# Substitutions in a nanobody against a GntR family regulator

The target is a GntR family transcriptional regulator from Micromonosporaceae, possibly a single domain of it.

Target sequence: MPKQQYQVLADELKSKIDSGEWPPGTKLPSRSQLCKEYGVSDTVVGKAMMILRATGLTETLEGVGVFVAEPQ

Starting nanobody, numbered sequentially along the chain like the target: QVQLQESGGGLVQPGGSLRLSCAASGFTFSSRTMFWVRQAPEKGLEWVSTITRSSNSAYYKDSVKGRFTVSRDNAKNTLYLQMNSLKPEDAAQYYCATFPPDNRRAMYRGQGTQVTVSS

Structure prediction before any mutation:
Amino acid sequence: MPKQQYQVLADELKSKIDSGEWPPGTKLPSRSQLCKEYGVSDTVVGKAMMILRATGLTETLEGVGVFVAEPQ
Amino acid sequence: QVQLQESGGGLVQPGGSLRLSCAASGFTFSSRTMFWVRQAPEKGLEWVSTITRSSNSAYYKDSVKGRFTVSRDNAKNTLYLQMNSLKPEDAAQYYCATFPPDNRRAMYRGQGTQVTVSS
């Protein structure tokens, strides 16, 4: 099955986390910054971010930002 | 229950310094990533700094890099923010914060401490 845009984005962001380009504890770019950088809609970014949060790669401080999760 | 209590705010002149403290209880402080966030009047919450639970890494909002230093003393369950070269735009209510254990709260944070910068 072909991947949706949001899954492609989620895989790319996961790659940045896995490679250490975004170390644990760092704040991710804003949704608007991600829209601009990857040329995708806010809906696509929102869905990609939901995947990262659901798989434990990021944690959210609501109203503040999204952060790379620290390993337990 | 989780409690966070900020202190050390006050009135300073531009270029002045303050050291904020955050006393933590009701959870294993050493196992938590800690954050400083702030809120100016009529503005939303703004991330200021992160310190990892191992204290090996600290991260800062660009506009405070080189002026602010976050630190923690896990033996005293205390988080600190050293603020130097304060500017009027740094005036805000400052909160220490950590991730909530569930989705029912936006974050765990204290009541905050006020920082005012005026000549």

All structures and binding effects described here are predicted by computer rather than measured in a laboratory.

1. What happens when the starting nanobody, the first template, receives Arg53Asn in CDR2 and Pro100Phe in CDR3? Prediction: The pair is expected to reduce affinity greatly. In the template, binder Arg53 lies against target Glu70 and hydrogen-bonds to it and to the backbone of target Pro71, while binder Pro100 makes no consistent contact. The candidate cannot be placed reliably on the target, so its contacts are unknown, and neither substitution can be blamed alone. The template stays unchanged.

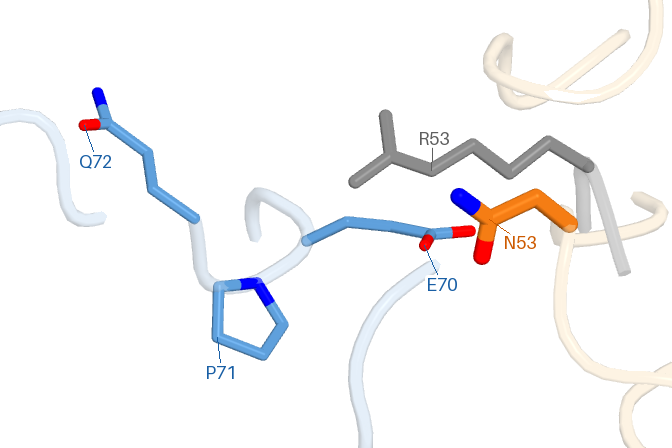
Binder Arg53Asn is shown with the old side chain in gray, the new one in orange, and target Glu70, Pro71 and Gln72 in blue. Here and below, any dashes link polar atoms that lie close in one sampled model; the description keeps to bonds found in a majority of the models.

2. How do Phe35Ile in CDR1 and Thr98Trp in CDR3 affect binding? Prediction: Together they are expected to reduce affinity sharply, and neither is kept. Binder Phe35 rests on the hydrophobic target residues Leu61 and Phe67, whereas Ile35 only grazes Leu61. Binder Thr98 also brushes Leu61, but Trp98 finds no lasting contact. Other contacts shift in both directions. Poorer coverage of the hydrophobic patch is a plausible cause, although the bulky tryptophan may contribute.

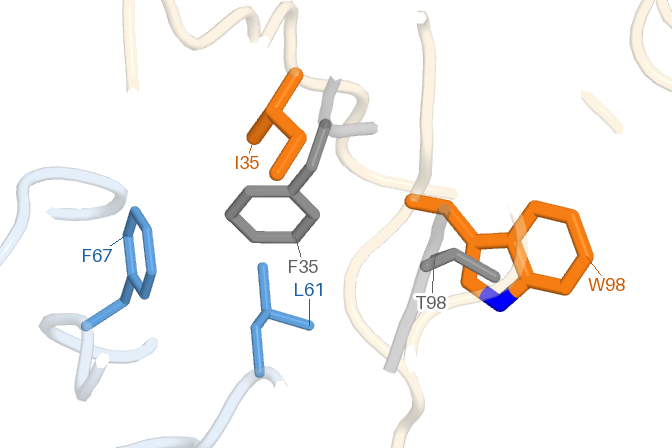
Binder Phe35Ile and Thr98Trp appear with target Leu61 and Phe67.

3. What follows from combining Phe35Tyr with Ala106Gly in CDR3? Prediction: Affinity is expected to stay about the same, so the template stands. Binder Tyr35 preserves the ring's contacts with target Leu61 and Phe67. Binder Gly106 gives up alanine's packing against target Glu62, keeps the backbone hydrogen bond to it and adds one to target Thr60. Nearby, binder Arg104 gains contacts, while binder Phe99 parts from Phe67. These gains and losses may cancel.

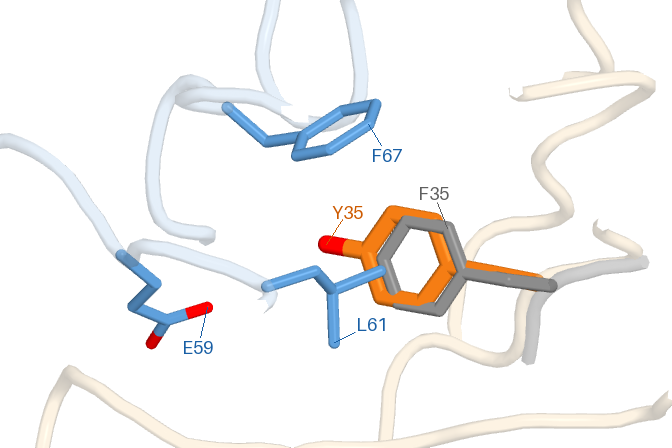
Binder Phe35Tyr is drawn beside target Glu59, Leu61 and Phe67.

4. What does Phe35Trp do on its own? Prediction: It is expected to reduce affinity by a large margin and is not adopted. No dependable bound arrangement emerges to compare with phenylalanine's fit against target Leu61 and Phe67. The larger indole ring may be too big for this site, but that is an inference.

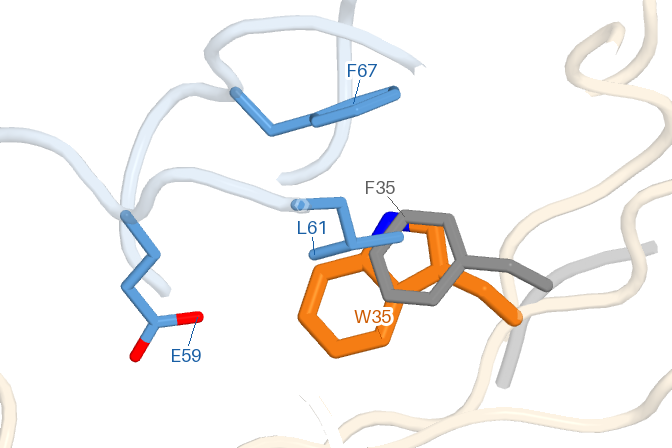
Binder Phe35Trp is shown with target Glu59, Leu61 and Phe67.

5. How does the interface respond to Phe99Glu in CDR3? Prediction: Little change in affinity is expected, and the template is retained. Binder Phe99 lies across target Glu59, Thr60, Leu61 and Phe67. Glutamate trades the hydrophobic contacts for a salt bridge with target Arg53 and a hydrogen bond to the Thr60 backbone, but sits near the like charge of Glu59. Elsewhere, binder Tyr59 gains a hydrogen bond and binder Thr33 loses one. The exchange appears roughly even.

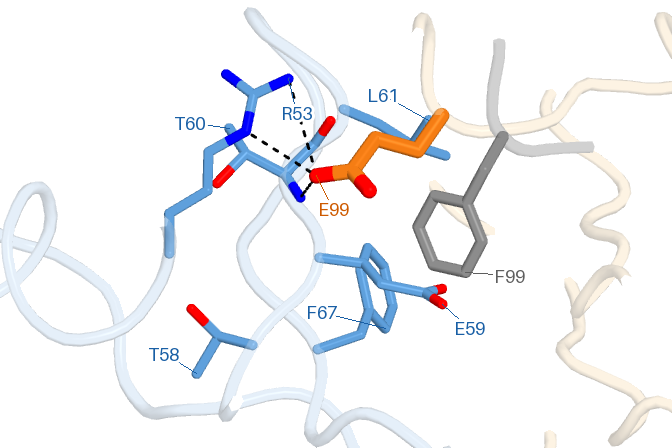
Binder Phe99Glu appears among target Arg53, Glu59, Thr60, Leu61 and Phe67.

6. What is the effect of Thr33Tyr in CDR1 together with Phe99Lys? Prediction: This combination is expected to reduce affinity greatly and is set aside. Binder Tyr33 replaces threonine's hydrogen bond to target Glu70 with packing against target Pro24, Gly25 and Glu70. Binder Lys99 forms a salt bridge with target Glu62 and bonds to the Thr60 backbone, but lacks phenylalanine's packing. Binder Thr52, Arg53 and Tyr59 all lose packing too, suggesting that Tyr33 crowds CDR2, though either substitution could be responsible.

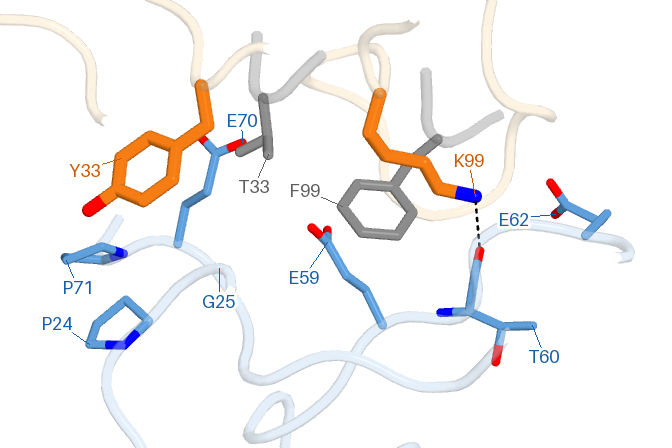
Binder Thr33Tyr and Phe99Lys are drawn with target Pro24, Gly25, Thr60, Glu62 and Glu70.

7. How does Phe99Tyr compare with the template? Prediction: Expected affinity is essentially unchanged, so phenylalanine stays. Tyrosine still touches target Glu59 and Leu61 but no longer Thr60 or Phe67. As with glutamate, the result suggests that binder position 99 can do without some of phenylalanine's contacts.

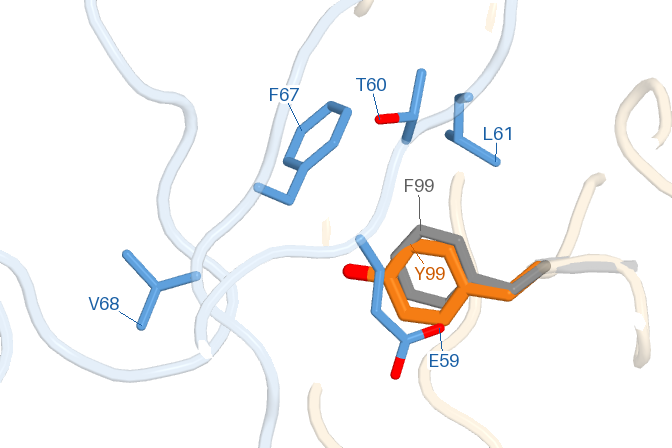
Binder Phe99Tyr is shown near target Glu59, Thr60, Leu61 and Phe67.

8. What does Ala106Gly do by itself? Prediction: It is expected to enhance affinity, and this candidate becomes the template. Glycine loses alanine's packing against target Glu62 but retains the backbone hydrogen bond. Meanwhile, binder Asn103 gains packing and hydrogen bonds with target Arg53. Removing the methyl group may free CDR3 to settle more closely against the target.

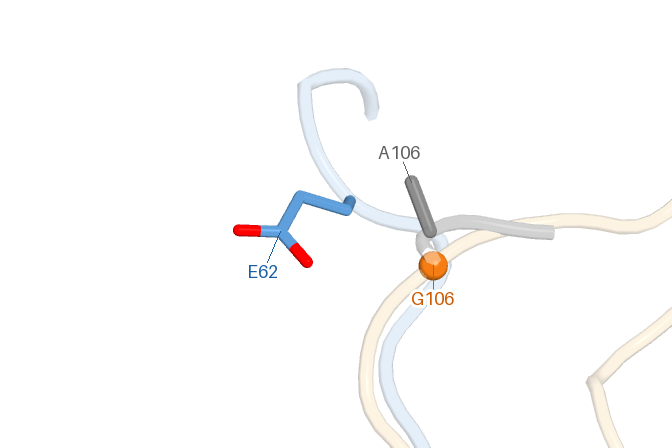
Binder Ala106Gly appears beside target Glu62.

9. What comes of Asn56Asp in CDR2? Prediction: This substitution is expected to enhance affinity, and it joins Gly106 in the template. Neither asparagine nor aspartate makes a persistent contact with the target here. The binder gains a negative charge with little change in shape, but the contacts do not explain the benefit.

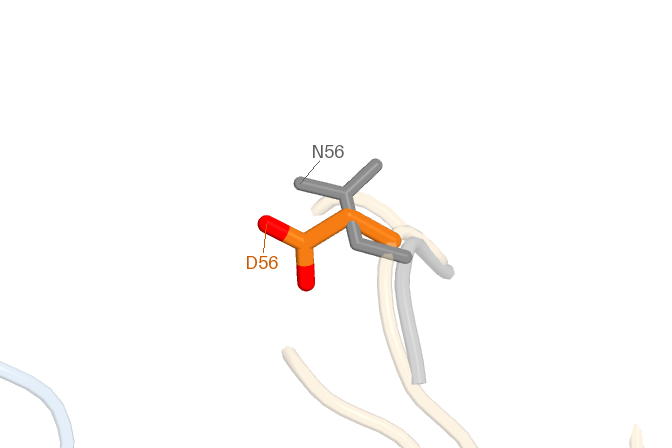
Binder Asn56Asp is shown alone, with no target residue close enough to draw.

10. How does Thr52Tyr in CDR2 fare? Prediction: It is expected to reduce affinity severely, so threonine remains. Binder Thr52 rests against target Glu70. Tyrosine keeps that contact, reaches target Pro24 and Gly25, and hydrogen-bonds to the target backbone at Gly25, Val68 and Ala69. However, the hydrogen bonds from binder Thr33 to Glu70 and from binder Arg53 to target Pro71 disappear. The ring may gain its contacts by displacing neighbors that matter more.

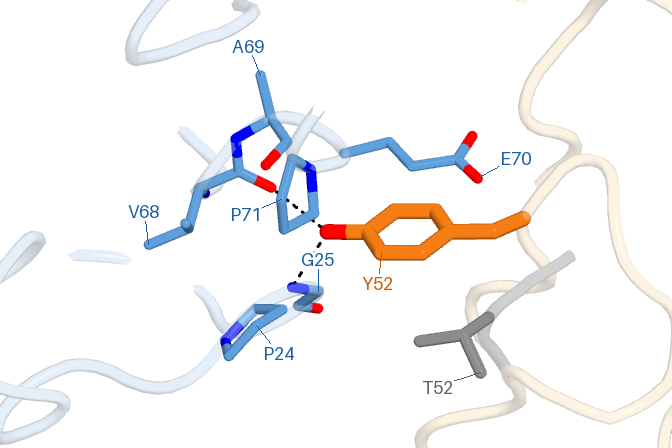
Binder Thr52Tyr is drawn with target Pro24, Gly25, Val68, Ala69, Glu70 and Pro71.

11. What happens with Phe99Met and Arg105Pro, both in CDR3? Prediction: The pair is expected to reduce affinity and is not carried forward. Binder Met99 touches the same target residues as phenylalanine. Binder Pro105 removes a positive charge near target Arg53, but only skims that residue and target Glu62. Binder Gly106 and Thr50 each lose a hydrogen bond, although binder Tyr59 and Ala97 gain contacts. Proline may constrain the loop unfavorably, but its effect cannot be separated from methionine's.

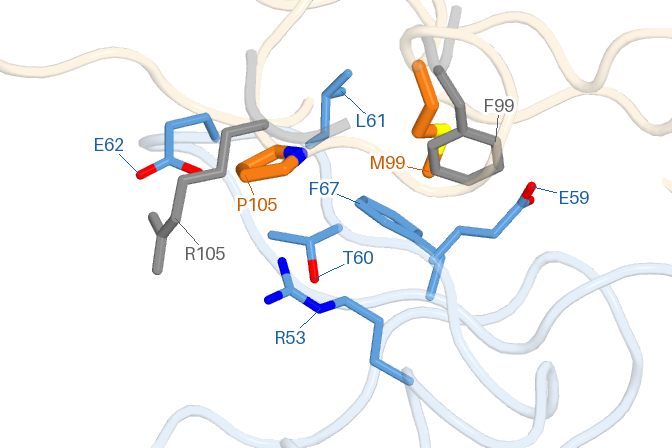
Binder Phe99Met and Arg105Pro appear with target Arg53, Glu59, Thr60, Leu61, Glu62 and Phe67.

12. What results from pairing Tyr59Trp in CDR2 with Phe99Val? Prediction: They are expected to enhance affinity, and both enter the template. Binder Trp59 keeps tyrosine's packing against target Gly25 and Thr26, extends it to Pro23 and hydrogen-bonds to the Pro24 backbone. Binder Val99 still meets target Glu59, Thr60 and Leu61, but not Phe67. Elsewhere in CDR3, Ala97 and Arg104 gain packing while Asn103 and Gly106 lose some contacts. Broader coverage of the target loop by the indole is a plausible explanation, though neither substitution is tested alone.

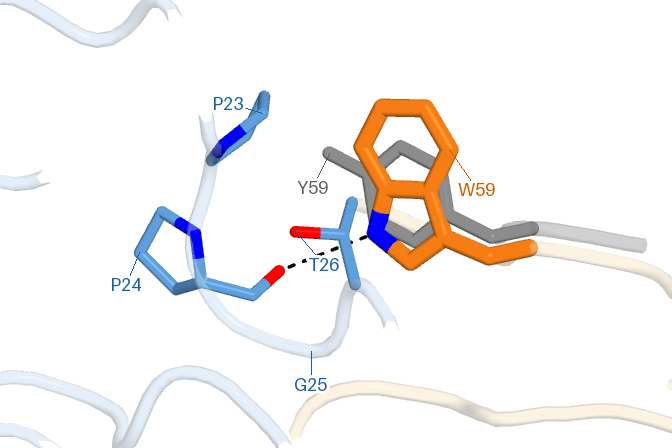
Binder Tyr59Trp is shown with target Pro23, Pro24, Gly25 and Thr26.

13. How does Phe35Tyr behave alone in this template? Prediction: Affinity is expected to hold roughly level, and phenylalanine is retained. Tyrosine keeps the packing against target Leu61 and Phe67 and adds a hydrogen bond to target Glu59. That bond may only repay the cost of taking a hydroxyl group out of water.

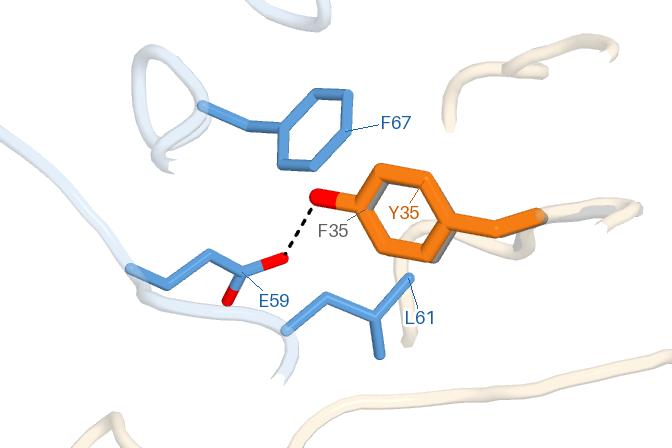
Binder Phe35Tyr appears next to target Glu59, Leu61 and Phe67.

14. What is the effect of Phe35Ile as a single substitution? Prediction: It is expected to reduce affinity greatly, leaving the template as it is. Like phenylalanine, isoleucine here contacts target Leu61 and Phe67, while binder Asn103 loses its backbone hydrogen bond to target Arg53. So small a change in contacts hardly explains the size of the drop. A branched side chain probably fills this space less well than a flat ring, which may also apply to candidate 2.

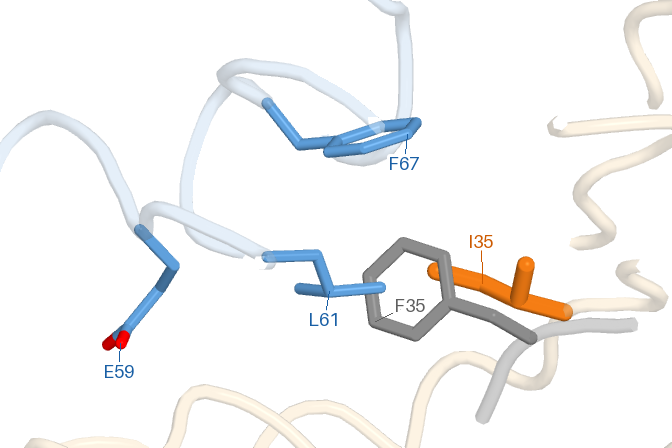
Binder Phe35Ile is drawn with target Glu59, Leu61 and Phe67.

15. What does Asn103His in CDR3 do? Prediction: No appreciable shift in affinity is expected, so asparagine stays. The backbone of binder Asn103 hydrogen-bonds to target Arg53, whereas histidine makes only glancing contact. That bond therefore seems dispensable, and its loss is unlikely to account for candidate 14.

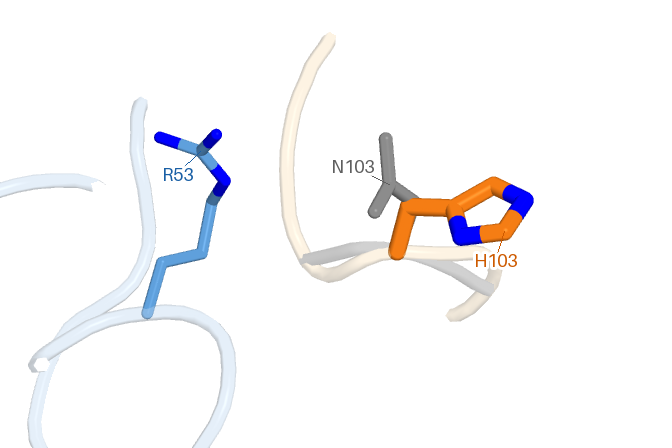
Binder Asn103His is shown beside target Arg53.

16. How does Phe35Gly affect binding? Prediction: It is expected to reduce affinity sharply and is not kept. Glycine has no side chain to lay against target Leu61 and Phe67, and the candidate yields no reliable binding geometry. An empty space in place of the ring is a likely reason.

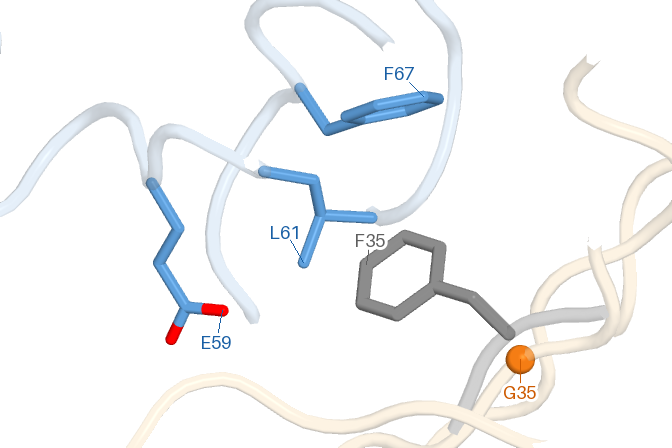
Binder Phe35Gly appears with target Glu59, Leu61 and Phe67.

The best design overall is candidate 12, which carries Asn56Asp, Tyr59Trp, Phe99Val and Ala106Gly. Together these are expected to enhance affinity greatly over the starting nanobody, and the interface is modelled with confidence.

Final sequence: QVQLQESGGGLVQPGGSLRLSCAASGFTFSSRTMFWVRQAPEKGLEWVSTITRSSDSAWYKDSVKGRFTVSRDNAKNTLYLQMNSLKPEDAAQYYCATVPPDNRRGMYRGQGTQVTVSS

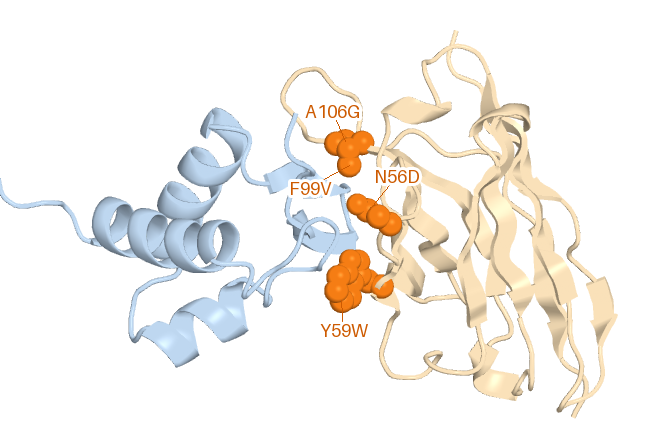
The whole final complex shows the target in pale blue and the binder in pale orange, with side chains that differ from the start as orange spheres.

The predictions favor a binder that covers target Leu61 and Phe67 with a single aromatic ring at position 35. Phenylalanine suits the site, as does tyrosine, although the benefit of Gly106 does not appear alongside it in candidate 3. Isoleucine, tryptophan and glycine are best avoided there. Around this core, binder Val37 and Leu45 meet target Val64, binder Trp47 meets target Lys27 and Phe67, and binder Met107 meets Leu61, though no alternatives are tested at these positions.

Near target Glu70, the predictions favor keeping the binder's small Thr33 and Thr52 and its Arg53. Tyrosine at 52 is strongly disfavored, while the evidence for 33 and 53 comes only from paired substitutions. Aspartate is preferred to asparagine at binder position 56 for reasons the contacts leave open. A broad tryptophan at binder position 59, covering target Pro23 to Thr26, is favored in combination with Val99.

In CDR3, position 99 accepts varied chemistry and position 103 tolerates histidine. The predictions favor glycine at 106, where the binder's backbone pairs with target Thr60 and Glu62, and suggest caution with proline at 105 and lysine at 99, each seen only in a pair expected to reduce affinity.